Target, an S1 motif domain-containing protein from Actinomycetes: MSRPEHSSHESNGAGWAEFVARHGVGDVVDGQVVSIVPFGAFVRIGDGVDGLAPKSHWQALPDLGSRIRVRIEAIDADNQRVALHPA

Starting minibinder, 91 residues: SGPGYIRILTIEFKKDGKPEKAIYPLPPNFPDMKLGKKFKIEEYPMPPVPITEEGIKEMEEVLKDLDEEDQEELKEIIEKLKEILEKEKKQ

All structures and effects on binding described here were computed, and none was tested by experiment.

In round 1, I8L/Y44L scored below the starting design, which remained the parent. Binder Ile8, in strand 1, had rested against target Phe39 and Phe42, and binder Tyr44, in strand 3, against target Phe42, Leu52 and Arg81. The variant could not be placed reliably on the target. Leucine kept both sites hydrophobic, so side-chain shape probably mattered at one or both.

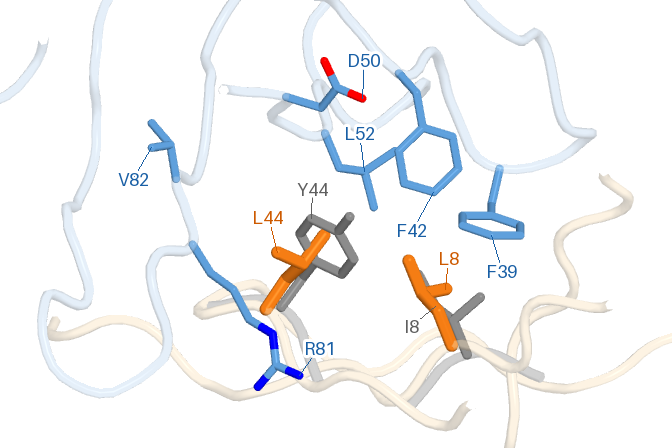
I8L/Y44L, with old side chains in gray, new ones in orange, and target Phe39, Phe42, Leu52 and Arg81 among the residues in blue. Only one of the repeated predictions is pictured each time, with dashes for its possible hydrogen bonds; the text goes by what most predictions agree on, which may be fewer bonds.

In round 2, I6V/E43I/G55Y was predicted to be strongly beneficial and became the parent. In binder strand 3, Glu43 had only grazed target Arg81, whereas Ile43 lay against target Asn79. In helix 1, Tyr55 reached target Pro38 where glycine had made no lasting contact, and aromatic rings often pair well with proline. In strand 1, Val6 gave up the contact of Ile6 with target Phe39 and just brushed Leu52, while binder Tyr5 lost its hydrogen bond to target Asp76. The new packing apparently outweighed these losses, although this round did not separate the substitutions.

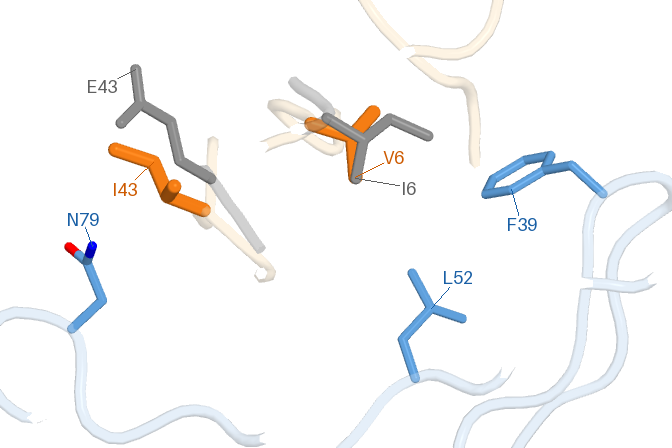
E43I and I6V with target Phe39, Leu52 and Asn79.

Round 3 tested D16G/D32I, which was predicted to be neutral and was not retained. Neither binder loop position engaged the target steadily before or after, consistent with the lack of effect from removing two negative charges.

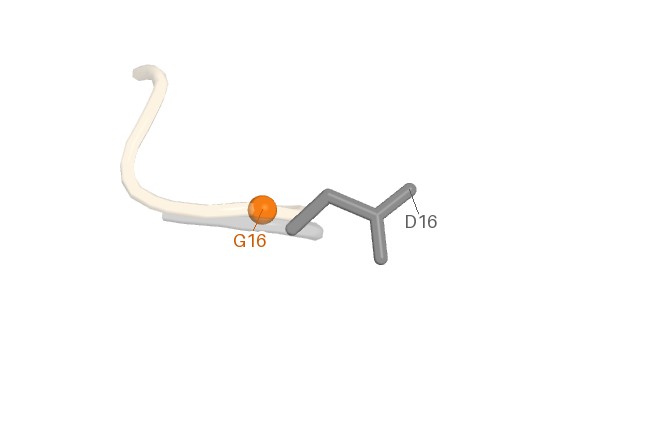
D16G, with no target residue near enough to be drawn.

The reversion I43E in round 4 scored far below the parent and was discarded. Binder Ile43 had contacted target Asn79, and with glutamate restored the model no longer settled on a binding mode. This single substitution showed that the parent depended on Ile43, without ruling out contributions from Val6 or Tyr55. A β-branched, uncharged side chain may both support the strand and fit against Asn79 better than a flexible carboxylate.

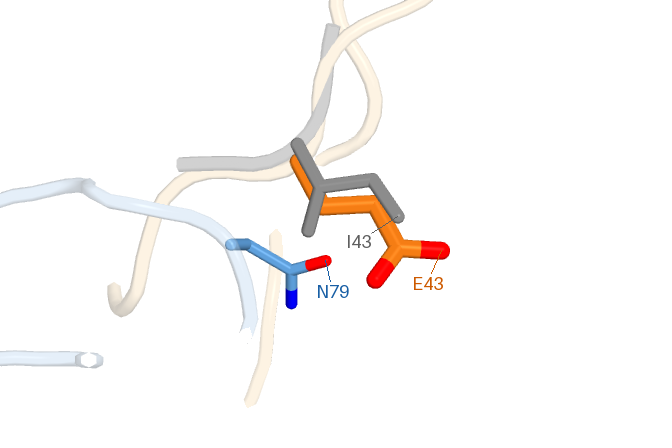
I43E beside target Asn79.

In round 5, M46A was computed to be favorable and was carried forward. The binder's loop residue Met46 had touched target Phe39, Leu52 and Pro54. Ala46 kept only the Leu52 contact, but neighboring binder Pro47 now met target Pro54. The smaller side chain may have let the loop sit more comfortably on this hydrophobic surface, even though it reached fewer residues itself.

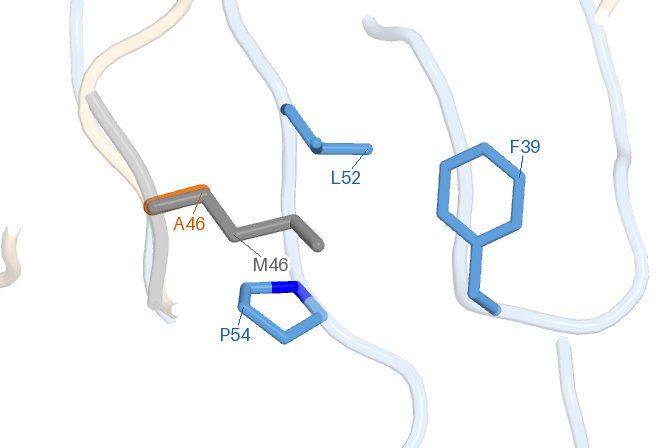
M46A with target Phe39, Leu52 and Pro54.

Round 6 introduced Y5A/Y44E, which was predicted to be strongly deleterious, and the parent was kept. Binder Tyr5 had leaned on target Asp76. Binder Tyr44 had spanned target Phe42, Asp50, Gly51, Leu52 and Arg81, with a hydrogen bond to Arg81. No dependable complex was obtained for the variant. Two rings were lost, and Glu44 would have brought a negative charge near Asp50 and hydrophobic side chains, so either substitution could have contributed.

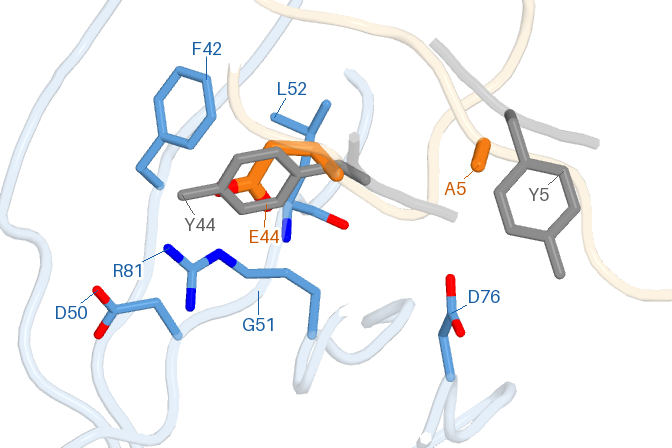
Y5A/Y44E superimposed on the parent's pose, with target Phe42, Asp50, Gly51, Leu52, Asp76 and Arg81.

I23T/Y24F/I43P, in round 7, was computed to be highly unfavorable and was dropped. In binder strand 2, Thr23 retained the contacts of Ile23 with target Val37 and Phe42, and Phe24 skimmed target Phe39, whereas Tyr24 had lacked a steady partner. Binder Pro43 made only glancing contact with target Asn79 and Arg81. A regained hydrogen bond from binder Tyr5 to target Asp76 did not compensate. Plausible costs were a hydroxyl on a hydrophobic patch, looser packing at Asn79 and a proline disturbing strand 3.

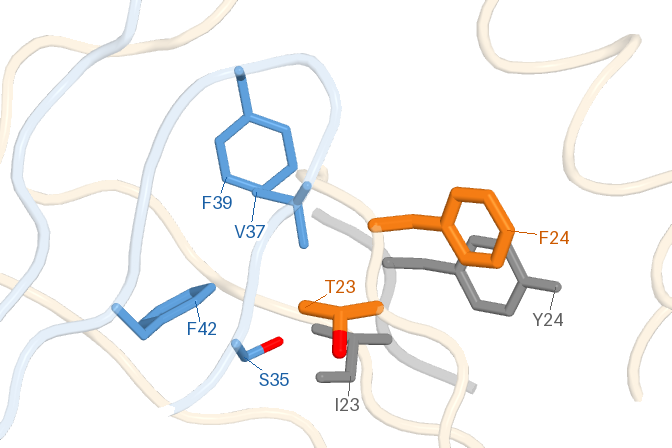
I23T and Y24F with target Ser35, Val37, Phe39 and Phe42.

In round 8, Y44L alone scored far below the parent and was rejected. With leucine replacing the binder ring that had covered target Phe42, Asp50, Gly51, Leu52 and Arg81, the binder's placement became uncertain. Leucine is shorter, is not flat and has no side-chain group to hydrogen bond with Arg81, which suggested that hydrophobicity alone was insufficient here. This substitution might also have accounted for the outcome of round 1.

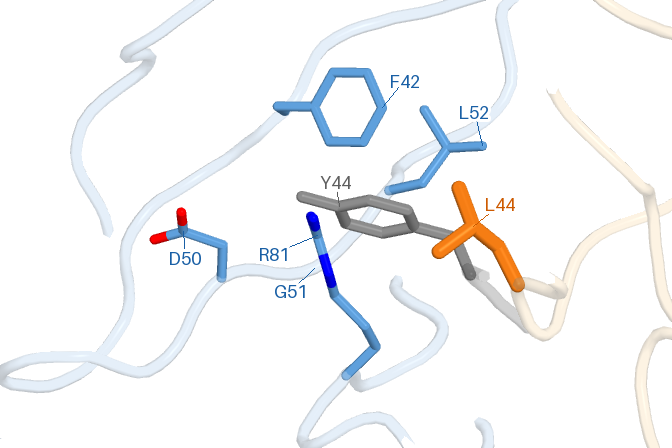
Y44L with target Phe42, Asp50, Gly51, Leu52 and Arg81.

Round 9 combined I43M/Y44L/P45E and was predicted to be strongly deleterious, leaving the parent in place. These consecutive residues of binder strand 3 had all engaged the target: Ile43 at Asn79, Tyr44 around Phe42 and Leu52, and Pro45 at Asp76, Arg81, Val82 and Ala83. The variant yielded no trustworthy arrangement. Glu45 could have been repelled by target Asp76, but Y44L had already been damaging alone, so the other substitutions could not be judged.

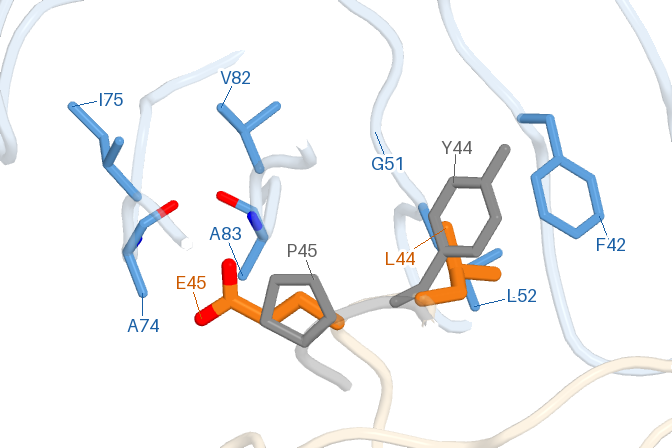
Y44L and P45E overlaid on the parent's pose, with target residues including Phe42, Leu52, Ala74, Val82 and Ala83.

In round 10, E42R scored about level with the parent and was not adopted. Glu42, in binder strand 3, had formed a salt bridge with target Arg81. Arg42 lay against that same residue despite their like charges, and binder Tyr44 gained a hydrogen bond to target Asp50. Either the salt bridge contributed little or the new contacts offset its loss.

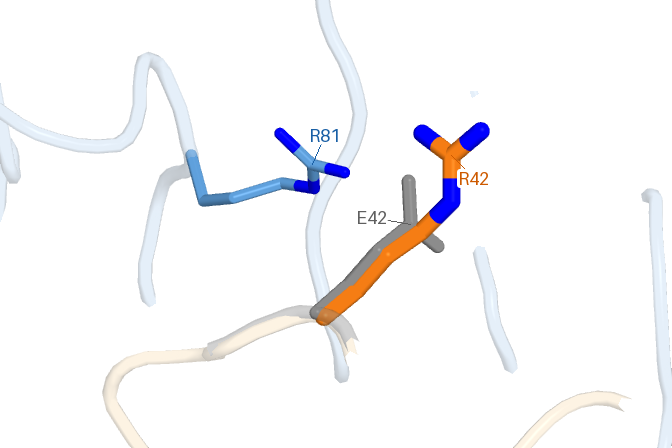
E42R beside target Arg81.

E73I, in round 11, was predicted to be neutral, so the parent stood. This position in binder helix 2 had no persistent target contact as glutamate or isoleucine, and the added hydrophobic surface presumably had nothing on the target to cover.

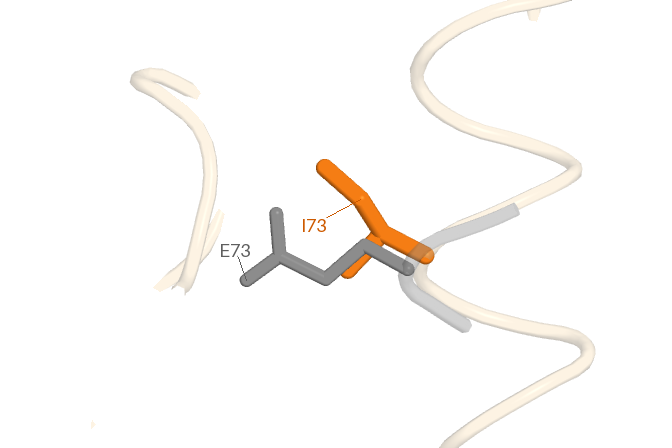
E73I, with no target residue within drawing distance.

In round 12, Y44I was computed to be highly unfavorable and was set aside. Binder Ile44 still touched target Phe42, Leu52 and Arg81, but the tyrosine's contacts with Asp50 and Gly51 and its hydrogen bond to Arg81 were gone. As with leucine, an aliphatic side chain appeared to lack the reach and polar tip suited to this partly hydrophobic, partly charged site.

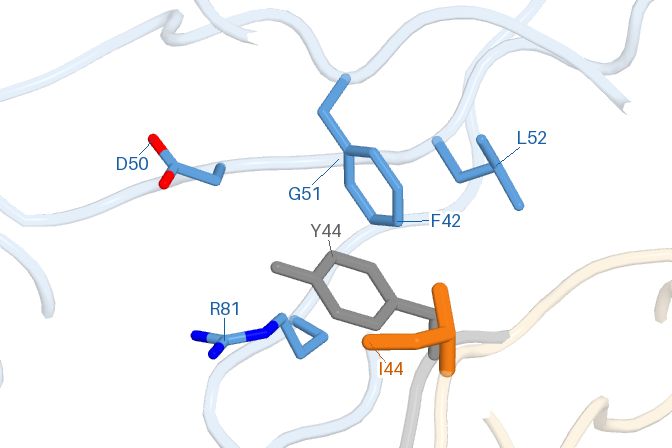
Y44I with target Phe42, Asp50, Gly51, Leu52 and Arg81.

The round 13 variant, I23E/I43E/Y44A, scored far below the parent and was not kept. Its position on the target was poorly defined. Binder Glu23 would have put a charge where isoleucine had covered target Val37 and Phe42. Meanwhile, Glu43 replaced the binder's partner for target Asn79, and Ala44 removed the tyrosine ring. Each was a plausible liability, although only I43E had been examined alone.

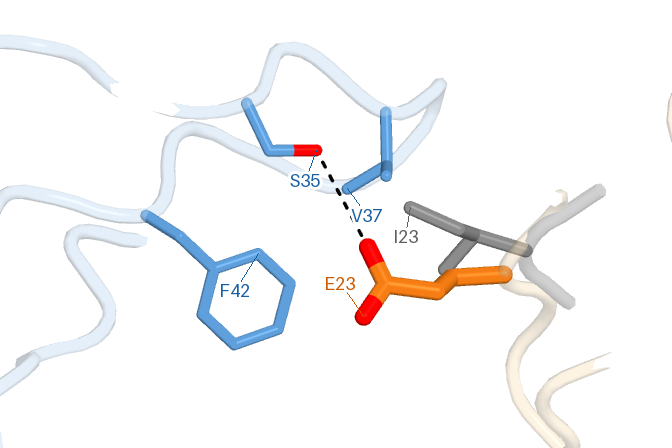
I23E with target Ser35, Val37 and Phe42.

In round 14, N29E/E58D was predicted to be beneficial and became the parent. Binder positions 29, in a loop, and 58, in helix 1, made no sustained contact with the target in either design. The contacts therefore did not explain the gain, and neither substitution could be credited separately.

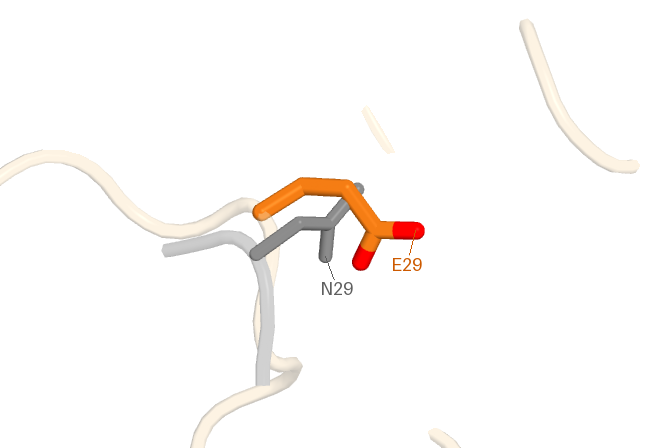
N29E, with no target residue close enough to appear.

For Y5N/I43Q/Y44E in round 15, the computed effect was highly unfavorable, and the parent was retained. Binder Tyr5 had contacted target Asp76, Ile43 had contacted target Asn79, and Tyr44 had occupied the target site around Phe42, Leu52 and Arg81. No convincing complex emerged once all three were replaced. Amide and carboxylate side chains probably could not supply the same packing, even though several of their target neighbors were polar.

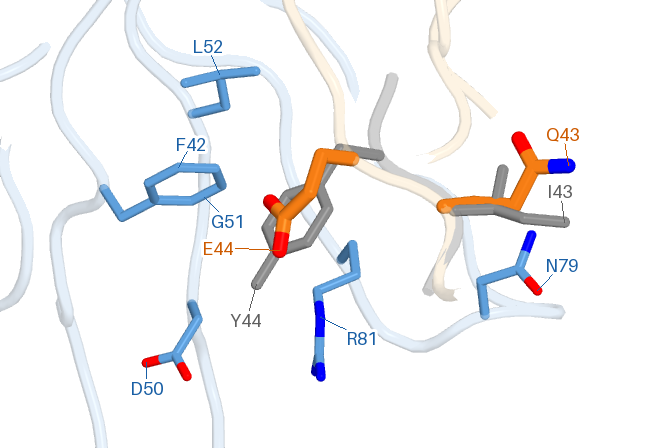
I43Q and Y44E superimposed on the parent's pose, with target Phe42, Asp50, Gly51, Leu52, Asn79 and Arg81.

Round 16 tested P3Q/I43D/Y44I, which was predicted to be strongly deleterious and was discarded. The binder's loop residue Pro3 had sat against target Ala74, while Ile43 and Tyr44 had held strand 3 against target Asn79 and the Phe42 site. The variant could not be positioned with confidence. An acidic residue at 43 and isoleucine at 44 had each been unfavorable before, so the result revealed little about Pro3.

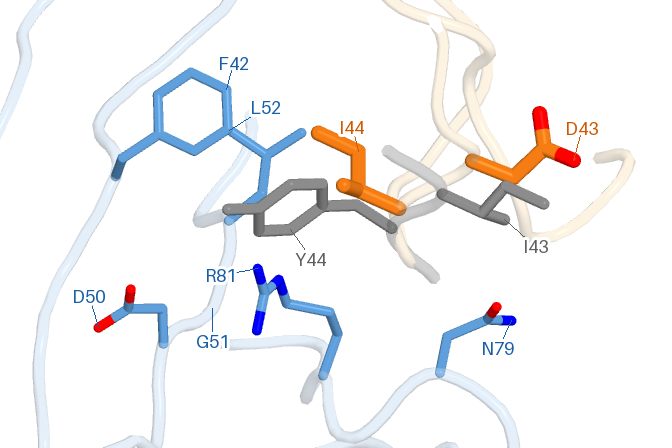
I43D and Y44I overlaid on the parent's pose, with target Phe42, Asp50, Gly51, Leu52, Asn79 and Arg81.

In round 17, I23V/V49A scored below the parent and was not carried forward. Binder Val23 still met target Val37 and Phe42, but loop residue Ala49 scarcely reached target Phe39, against which Val49 had rested. Both substitutions trimmed hydrophobic side chains, and thinner coverage of this patch was a likely cause.

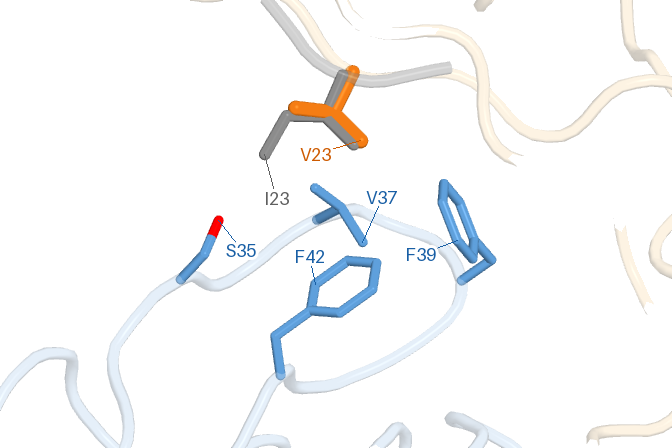
I23V with target Ser35, Val37, Phe39 and Phe42.

The best design was the parent established in round 14, carrying I6V/N29E/E43I/M46A/G55Y/E58D. It scored far above the starting design, and its interface was predicted with confidence.

Final sequence: SGPGYVRILTIEFKKDGKPEKAIYPLPPEFPDMKLGKKFKIEIYPAPPVPITEEYIKDMEEVLKDLDEEDQEELKEIIEKLKEILEKEKKQ

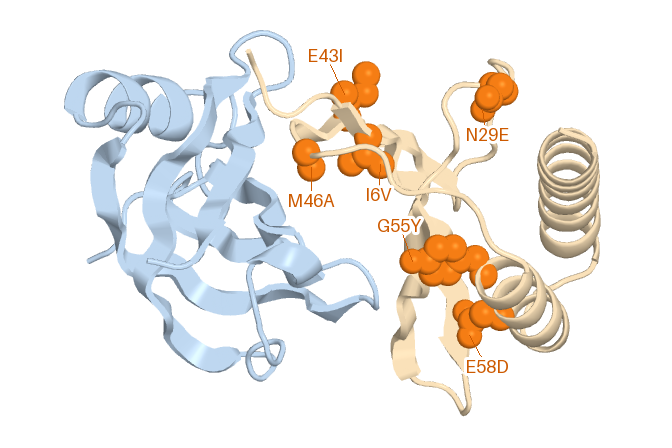
The whole final complex, with the target in pale blue, the binder in pale orange and side chains that differ from the start as orange spheres.

Overall, the predictions favored a binder anchored through strand 3. The clearest preferences were for tyrosine at binder position 44, lying across target Phe42, Asp50, Gly51 and Leu52 and hydrogen bonding to Arg81, and for isoleucine at 43, against target Asn79. Binder Pro45 covered target Asp76 and Arg81 to Ala83, although it was never varied alone. At position 46, a small alanine was preferred to methionine, with binder Pro47 meeting target Pro54. The favored design also covered the target's Val37, Pro38, Phe39 and Phe42 patch with hydrophobic or aromatic side chains, namely binder Ile8, Ile23, Pro25, Val49 and Tyr55, whereas the charge at binder position 42 mattered little.

The predictions argued most directly against aliphatic residues at binder position 44 and glutamate at 43. On the weaker evidence of combined substitutions, they also disfavored glutamate or alanine at 44, proline at 43, polar residues at 23, and shortening the side chains at 23 and 49 together.